Mutating a minibinder against Thermoflexus isopentenyl phosphate kinase

The target was isopentenyl phosphate kinase from Thermoflexus: MRDSGERIFIKLGGSLITDKRRERRARLRVIRRLAREIREALAERPGLRILVGHGSGSFGHAAAARTRIHQGISRPEDWWGFAEVAFAAAELHMQVRRAFHEAGLPTLSIPPSAVAEAAGGFPVAFEVRAFQRAWEAGLIPLTGGDVVFDREQGAAILSTEGVFDALLEPLQPTRILLVGDVAGVLADGPGGRQVIPHLTPERFREIQNAVGGSQGIDVTGGMRAKLEMALRWVERDPKLEVWIFSGRRPGALRDALRDPPRIRGTRITGM

The starting binder: MSEKEKKYLEKFRKLVAEYRAIKAAGGKPSEELYDEIEKYLELYSRAYYENGSPSDEEIFQEAYQIYREVMLDAFEQEAAE

Structure prediction before any mutation:
């Protein structure tokens, strides 16, 4: 039987794995279930290569707000904010890492603060060797949102999507799964808010240009940034497929990793 | 509804009834009970997605919503330690 060789990036959204109303509170049962779903998918598809990243959720948001680190470094004492944000990110990351390890997943943690540098909030240098070596060894690179050094403002927040953006060319994924707590990209329709089954850069621009009040697409909760990044990815790579869907239903992530996949959500492609 | 769906849904509902009885009595459901509720919702969900009729969607969504409420309660119980 031939090895499939498929390569998938998976983001576990911060709102899926933490309670945004409670600082530093991880949803451990959810994280353990997601880890089990991945293990089961890999058992069925031993040739599948995955990279897992997660959002910082309530951990990162609270620390970033307290320190205002997203505004950069103005004075030497602001560097404590860098350390505080990195610590908060690591607290959540350790819980994810532990759950994955206990589920039998051979992860290698690679924090963006150690391997990335930004300029104006955008990655400009990214050491990819550990990610590449992990895949060659049959390990699972595990990463997440983090604070990073920034050539222009001293420090910046790098999201998991930003990490994925830097890794697209070196790792060449065939699919990116943005797994969150909502069913997909929502828009107004004849029965109320409905999941848009398919989006392209062209279709999104058409919706954005429509006159008549609301945009029709729900871009709240960070969806705009996520959607815009996904659209940029698929525009650059016509074979790449991005999915936005909910990981709240037990089995949804496992179904998304099967061959063929079964996903209820929004598919985003270049055409 | 398939026989697998009926079997798993029935078990899920019995476990939820047990959960509700414990909560009504002021008790704390065990981690094992929460695990069983999640297990049978997952088995039901898989059977529904494999063989389910669209006419059963409302039944599935009701069970799924109950599951979400129970799992929120499990999270709240864990947080109270």
């Amino acid at each position: 039987m031939r090895d499939s060789g498929e390569r998938i990036f998976i983001k576990l959204g911060g709102s899926l794995i933490t309670d945004k109303r409670r600082e530093r509170r991880a949803r451990l049962r959810v994280i353990r279930r997601l880890a089990r779903e991945i293990r089961e998918a890999l058992a069925e598809r031993p040739g599948l290569r995955i990279l897992v990243g997660h959002g910082s959720g309530s951990f990162g948001h609270a620390a970033a707000a307290r320190t205002r680190i997203h505004q950069g470094i103005s004075r030497p004492e602001d560097w404590w904010g860098f350390a505080e944000v990195a610590f908060a990110a690591a607290e959540l990351h350790m819980q994810v890492r532990r759950a994955f390890h206990e589920a039998g997943l051979p992860t290698l943690s690679i924090p963006p603060s150690a391997v990335a540098e930004a300029a104006g909030g955008f990655p400009v240098a990214f050491e990819v060797r550990a990610f590449q070596r992990a895949w060659e060894a049959g390990l699972i690179p595990l990463t997440g949102g983090d604070v990073v050094f920034d050539r222009e403002q001293g420090a910046a927040i790098l999201s998991t999507e930003g990490v994925f953006d830097a890794l697209l060319e070196p790792l060449q994924p065939t699919r990116i799964l943005l797994v969150g707590d909502v069913a997909g990209v929502l828009a107004d329709g004849p029965g109320g808010r409905q999941v848009i089954p398919h989006l392209t850069p062209e279709r999104f621009r058409e919706i954005q240009n429509a006159v008549g009040g609301s945009q029709g697409i729900d871009v709240t909760g960070g969806m705009r940034a996520k959607l815009e990044m996904a659209l940029r990815w698929v525009e650059r790579d016509p074979k790449l497929e991005v999915w936005i869907f909910s990981g709240r239903r037990p089995g949804a992530l496992r179904d998304a990793l099967r061959d063929p996949p079964r996903i209820r959500g929004t598919r985003i492609t270049g055409m | 509804m398939s026989e697998k769906e009926k079997k798993y849904l029935e078990k899920f509902r019995k476990l939820v009834a047990e959960y509700r009885a414990i909560k009504a009595a002021g008790g704390k459901p065990s981690e094992e009970l929460y695990d069983e509720i999640e297990k049978y919702l997952e088995l039901y969900s898989r059977a529904y997605y494999e063989n389910g009729s669209p006419s059963d969607e409302e039944i599935f969504q009701e069970a799924y919503q109950i599951y979400r409420e129970v799992m929120l309660d499990a999270f709240e119980q864990e947080a109270a330690e």

All structures were computed, as was each verdict on whether a mutation helped or hurt binding, so nothing here was measured.

1. The first round tried E38W in helix 2 of the binder, where the glutamate had formed salt bridges with target R29 and R33 and also rested against R33. In this variant, the binder's predicted hold on the target was far weaker than in the starting design. No reliable bound arrangement emerged, so there were no new contacts to inspect. The likely cost was trading a charge that suited both arginines for a bulky neutral ring.

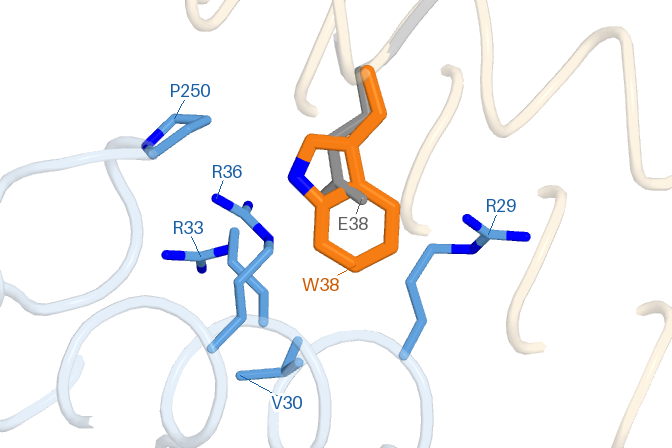
E38W laid onto the earlier design's pose near target R29, R33 and R36, with the old side chain gray, the new one orange and target residues blue. The close-ups each come from a single predicted structure, whose polar contacts are dashed; the text follows the consensus of the predictions, so the two can differ.

2. Y49Q changed a helix 2 tyrosine that lay against target R249 and R264 and hydrogen-bonded to R264. Compared with the current lead, still the starting design, the computed outcome was a large loss. The variant could not be placed on the target with any certainty. Glutamine can hydrogen-bond but offers arginines no aromatic face to lie on, so the missing ring was the probable cause.

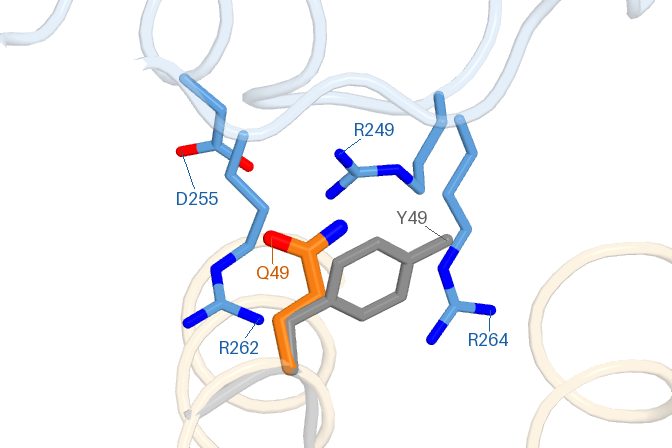
Y49Q overlaid on the earlier pose, with target R249, D255, R262 and R264.

3. Y67V replaced a helix 3 tyrosine that sat against target P250. Engineered into the current lead, the mutation was predicted to loosen binding greatly. The binder's position became uncertain. Aromatic rings pair well with proline, and a short, branched valine probably could not reach as far, besides being a poor helix former.

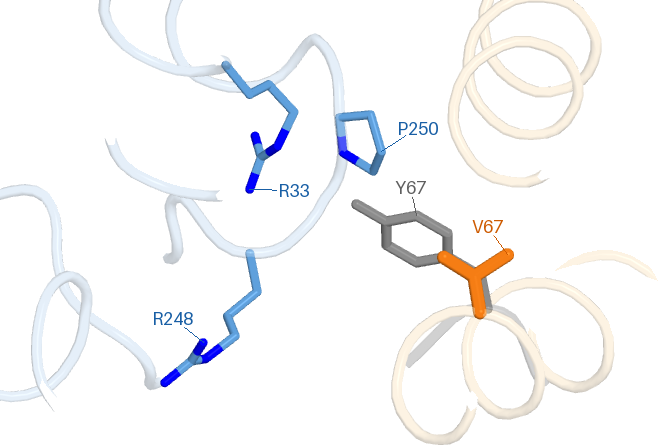
Y67V superimposed on the earlier pose, beside target R33, R248 and P250.

4. R68Y altered a helix 3 arginine that stood near another positive charge, target R248. The mutation appeared highly detrimental to modelled binding, and it gave no dependable complex. Removing a repulsion might have been expected to help, so the contacts did not explain this result.

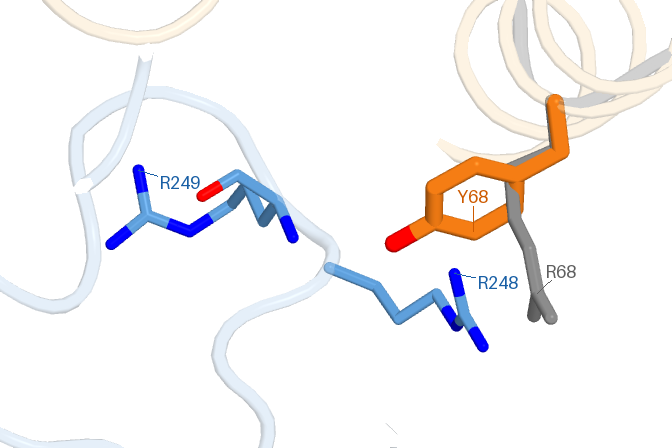
R68Y laid onto the earlier pose, next to target R248 and R249.

5. L41G removed a helix 2 side chain that had nestled against target P250. It made predicted binding much weaker, leaving the bound geometry unresolved. Glycine presumably gave up the nonpolar contact with the proline, and its flexibility may also have destabilized the helix.

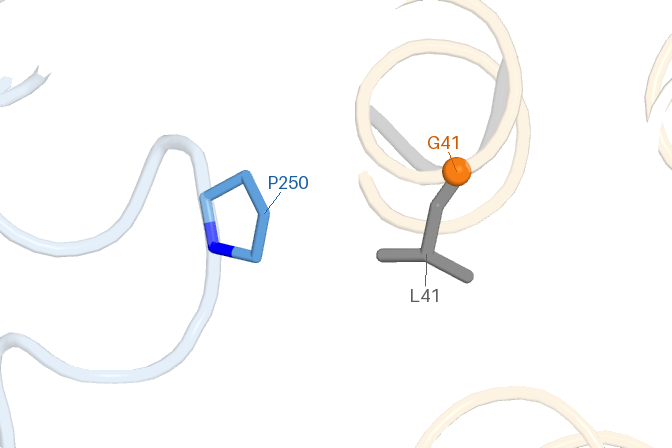
L41G overlaid on the earlier pose, with target P250.

6. R46D reversed the charge of a helix 2 residue lying close to target R254. In this variant, the computed hold on the target was far weaker. No trustworthy placement was found, and the starting contacts did not account for the loss, since an aspartate near an arginine looked favorable on paper. The binder's arginine may have had a role beyond that apparent repulsion.

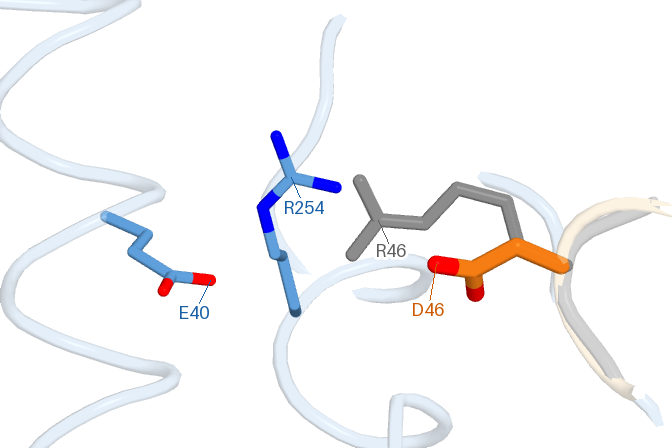
R46D set on the earlier pose, near target E40 and R254.

7. This round combined L72V and F75R in helix 3. L72 only grazed target R27, whereas F75 lay against target D19, R25 and R27. Relative to the current lead, the predicted outcome was a large loss, with no well-defined complex. Putting a positive charge in place of a ring beside two arginines seemed the likelier cause, but neither mutation was tested alone.

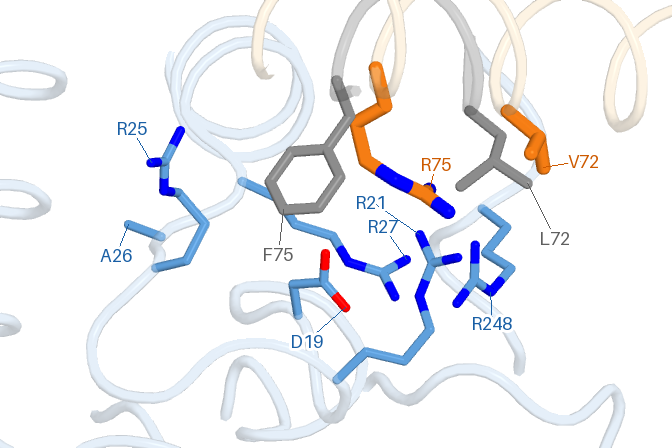
F75R and L72V, with target D19, R21, R25, R27 and R248.

8. E78K reversed a helix 3 charge that had only marginal contact with target L28. Introduced into the current lead, it loosened modelled binding severely, and the binder had no convincing position. So faint a contact explained little, though added positive charge may have been unwelcome near this arginine-rich surface. The starting design remained the lead.

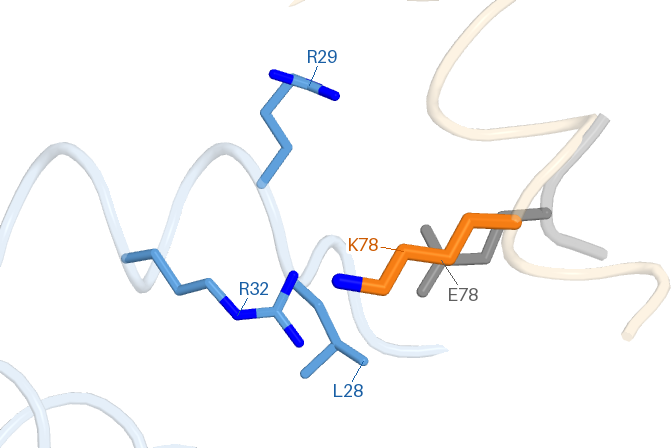
E78K superimposed on the earlier pose, near target L28, R29 and R32.

9. Y64F took the hydroxyl off a helix 3 tyrosine that leaned on target R249. The mutation appeared beneficial to predicted binding, and the variant became the current lead. F64 lay against both R248 and R249. Elsewhere, binder R46 settled against target R254, and binder E76 was no longer close to the like charge of target D19. The plain ring probably fitted better along the nonpolar stems of the two arginines.

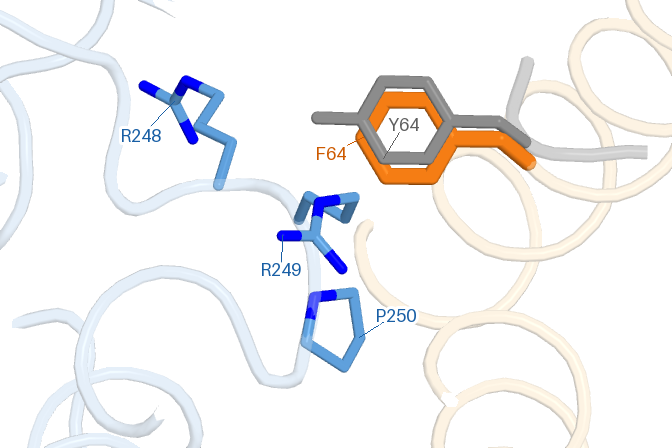
Y64F, with target R248, R249 and P250.

10. M71W enlarged a helix 3 methionine that rested on target R29. It made computed binding much weaker than in the Y64F lead and yielded no credible bound structure. A rigid indole may not have fitted where a flexible methionine had, perhaps crowding an arginine that the acidic residues of binder helix 2 also engaged.

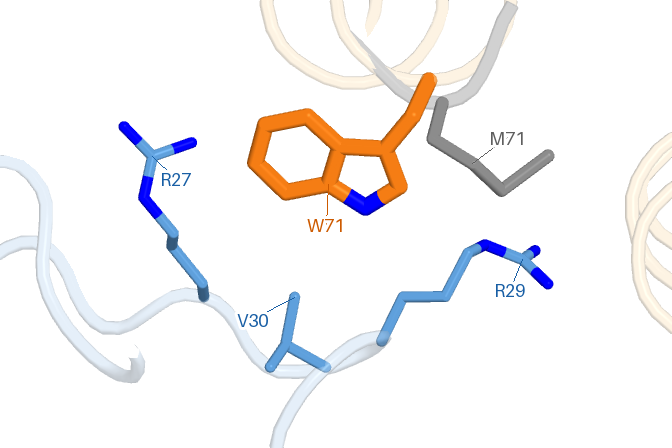
M71W laid onto the earlier pose, beside target R27, R29 and V30.

11. L72D changed a helix 3 leucine that had no consistent target contact in the current lead. In this variant, the binder's predicted hold was far stronger, and L72D was carried forward with Y64F. D72 formed salt bridges with target R27 and R248. Binder E42 also gained a salt bridge to target R254, and binder Y49 a hydrogen bond to target R264, although binder R46 came off R254 and binder E76 again approached target D19. The gain most likely came from giving an idle position a charge that complemented the nearby arginines.

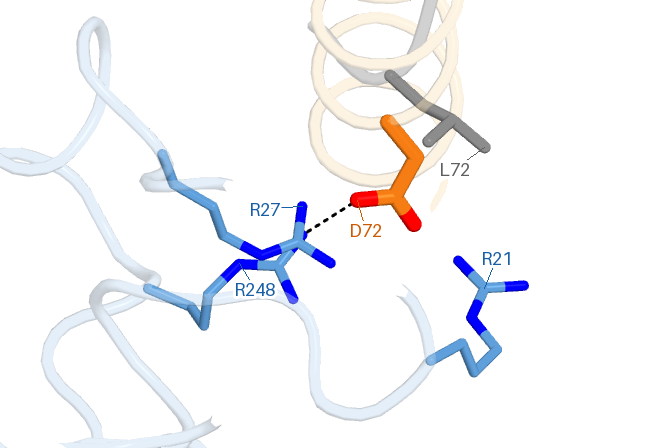
L72D, with target R21, R27 and R248.

12. Y49F in helix 2 was paired with A79D in helix 3. Y49 had lain against target R249 and R264 and hydrogen-bonded to both, while A79 touched target R22. Against the current lead, the computed outcome was a gain, and both mutations were kept. F49 held its contact with both arginines without the hydrogen bonds, and D79 formed a salt bridge with target R25. Binder E42 also met target G251, while binder R46 came near the like charge of target R258. The new salt bridge plausibly helped, but the credit could not be divided. Taken with Y49Q, the result suggested that the ring mattered more than the hydroxyl at position 49.

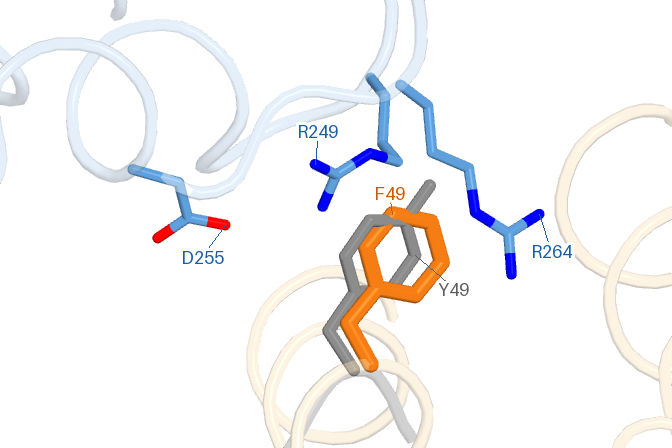
Y49F, with target R249, D255 and R264.

13. R46L replaced an arginine that, in the current lead, formed a salt bridge with target E44, leaned on target R254 and sat near the positive charges of both R254 and R258. Built into that lead, the mutation was predicted to loosen binding and was dropped. L46 touched target G251, but the E44 bridge was gone, as was the one between binder E42 and target R254. Since aspartate had also fared badly here, the arginine's place in this network of charges probably outweighed its repulsions.

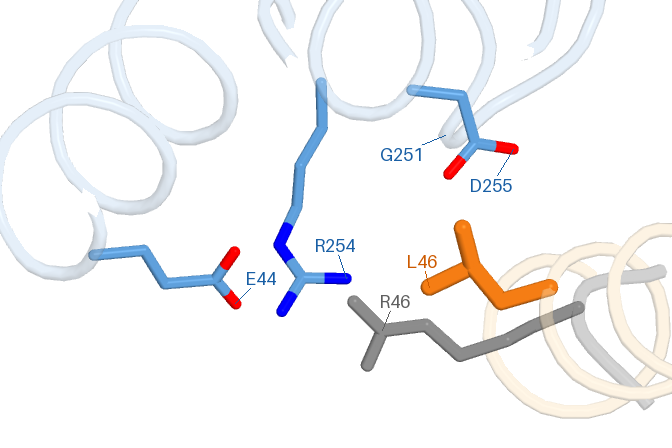
R46L, with target E44, G251, R254 and D255.

14. E78L swapped out a glutamate that now just brushed target R25 and R29. It appeared detrimental to modelled binding and was not kept. L78 found no lasting partner. Binder E38 stopped resting on target R33 and binder E42 on target G251, while binder R46 moved away from target R258. With both lysine and leucine scoring worse, the negative charge at position 78 may have been attracting the target from a distance.

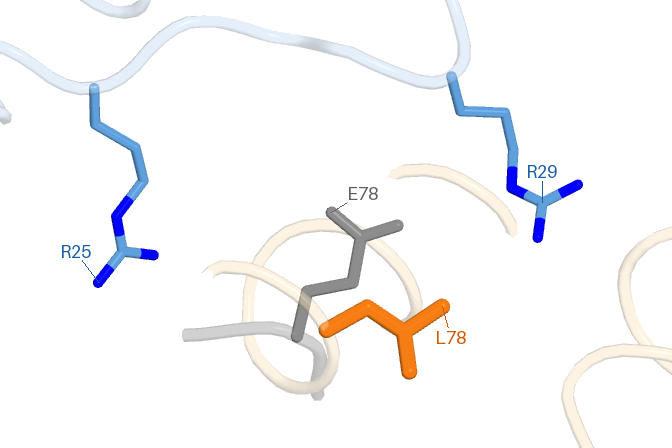
E78L, with target R25 and R29.

15. L41F in helix 2 came together with F60V in helix 3. L41 had been in contact with target P250, and F60 with target R249. The pair made predicted binding much weaker, so the lead stood. F41 still met P250, but V60 had no stable contact with the target, and the packing of binder E38 against target R33 and binder E42 against target G251 was lost. Losing the ring beside R249, adding bulk beside P250, or both could have been responsible.

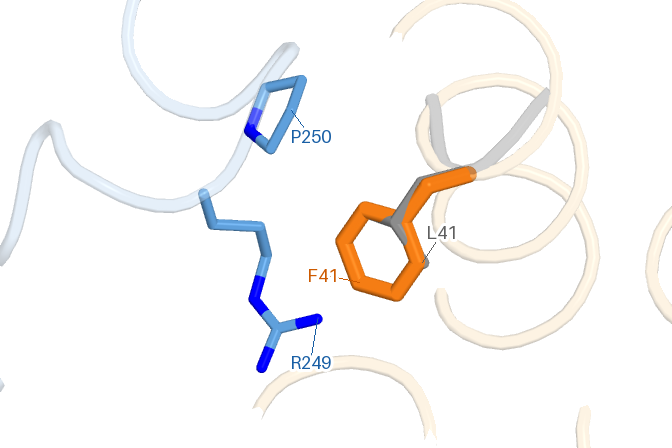
L41F, with target R249 and P250.

The best design overall was the lead from round 12, carrying Y49F, Y64F, L72D and A79D. It was predicted to bind far better than the starting design, and its interface was modelled with confidence.

Its sequence: MSEKEKKYLEKFRKLVAEYRAIKAAGGKPSEELYDEIEKYLELYSRAYFENGSPSDEEIFQEAFQIYREVMDDAFEQEDAE

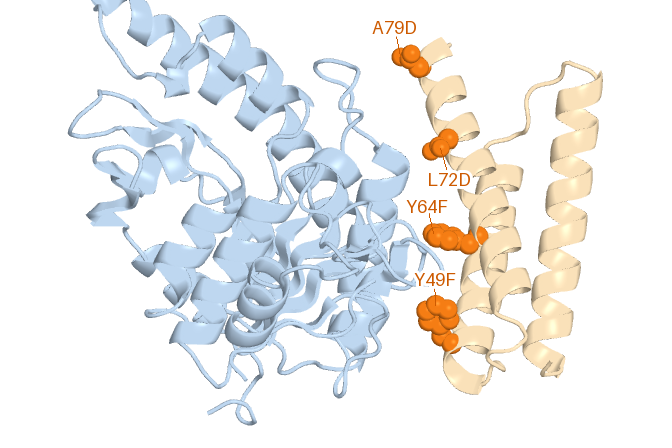
The whole final complex, with the target pale blue, the binder pale orange and the side chains that differ from the start shown as orange spheres.

For this arginine-rich site, the predictions favored a binder with acidic side chains along both contacting helices. On helix 2 of the final design, E31, D35 and E38 paired with target R29, E38 also with R33, and E42 with R36 and R254. On helix 3, E57 paired with target R264, D72 with R248, E76 with R21 and R22, and D79 with R25. The clearest support came from the large gain with L72D and the large loss with E38W. Several of the other acids were never mutated, so their value was inferred from contacts alone.

The predictions also favored aromatic rings against the target's arginines: binder F49 on R249 and R264, F60 on R249, F64 on R248 and R249, and F75 on R25 and R27. Phenylalanine did better than tyrosine at position 64 and appeared sufficient at 49. Around target P250, the preferred binder residues were leucine at 41 and tyrosine at 67.

The changes to avoid, by these predictions, were shrinking the side chains that covered target P250, removing interface rings, placing tryptophan at binder position 38 or 71, and giving up the negative charge at 78. Binder R46 and R68 were also best left alone among the options tried. Each sat near a target arginine and looked like a liability, yet every replacement lowered predicted binding.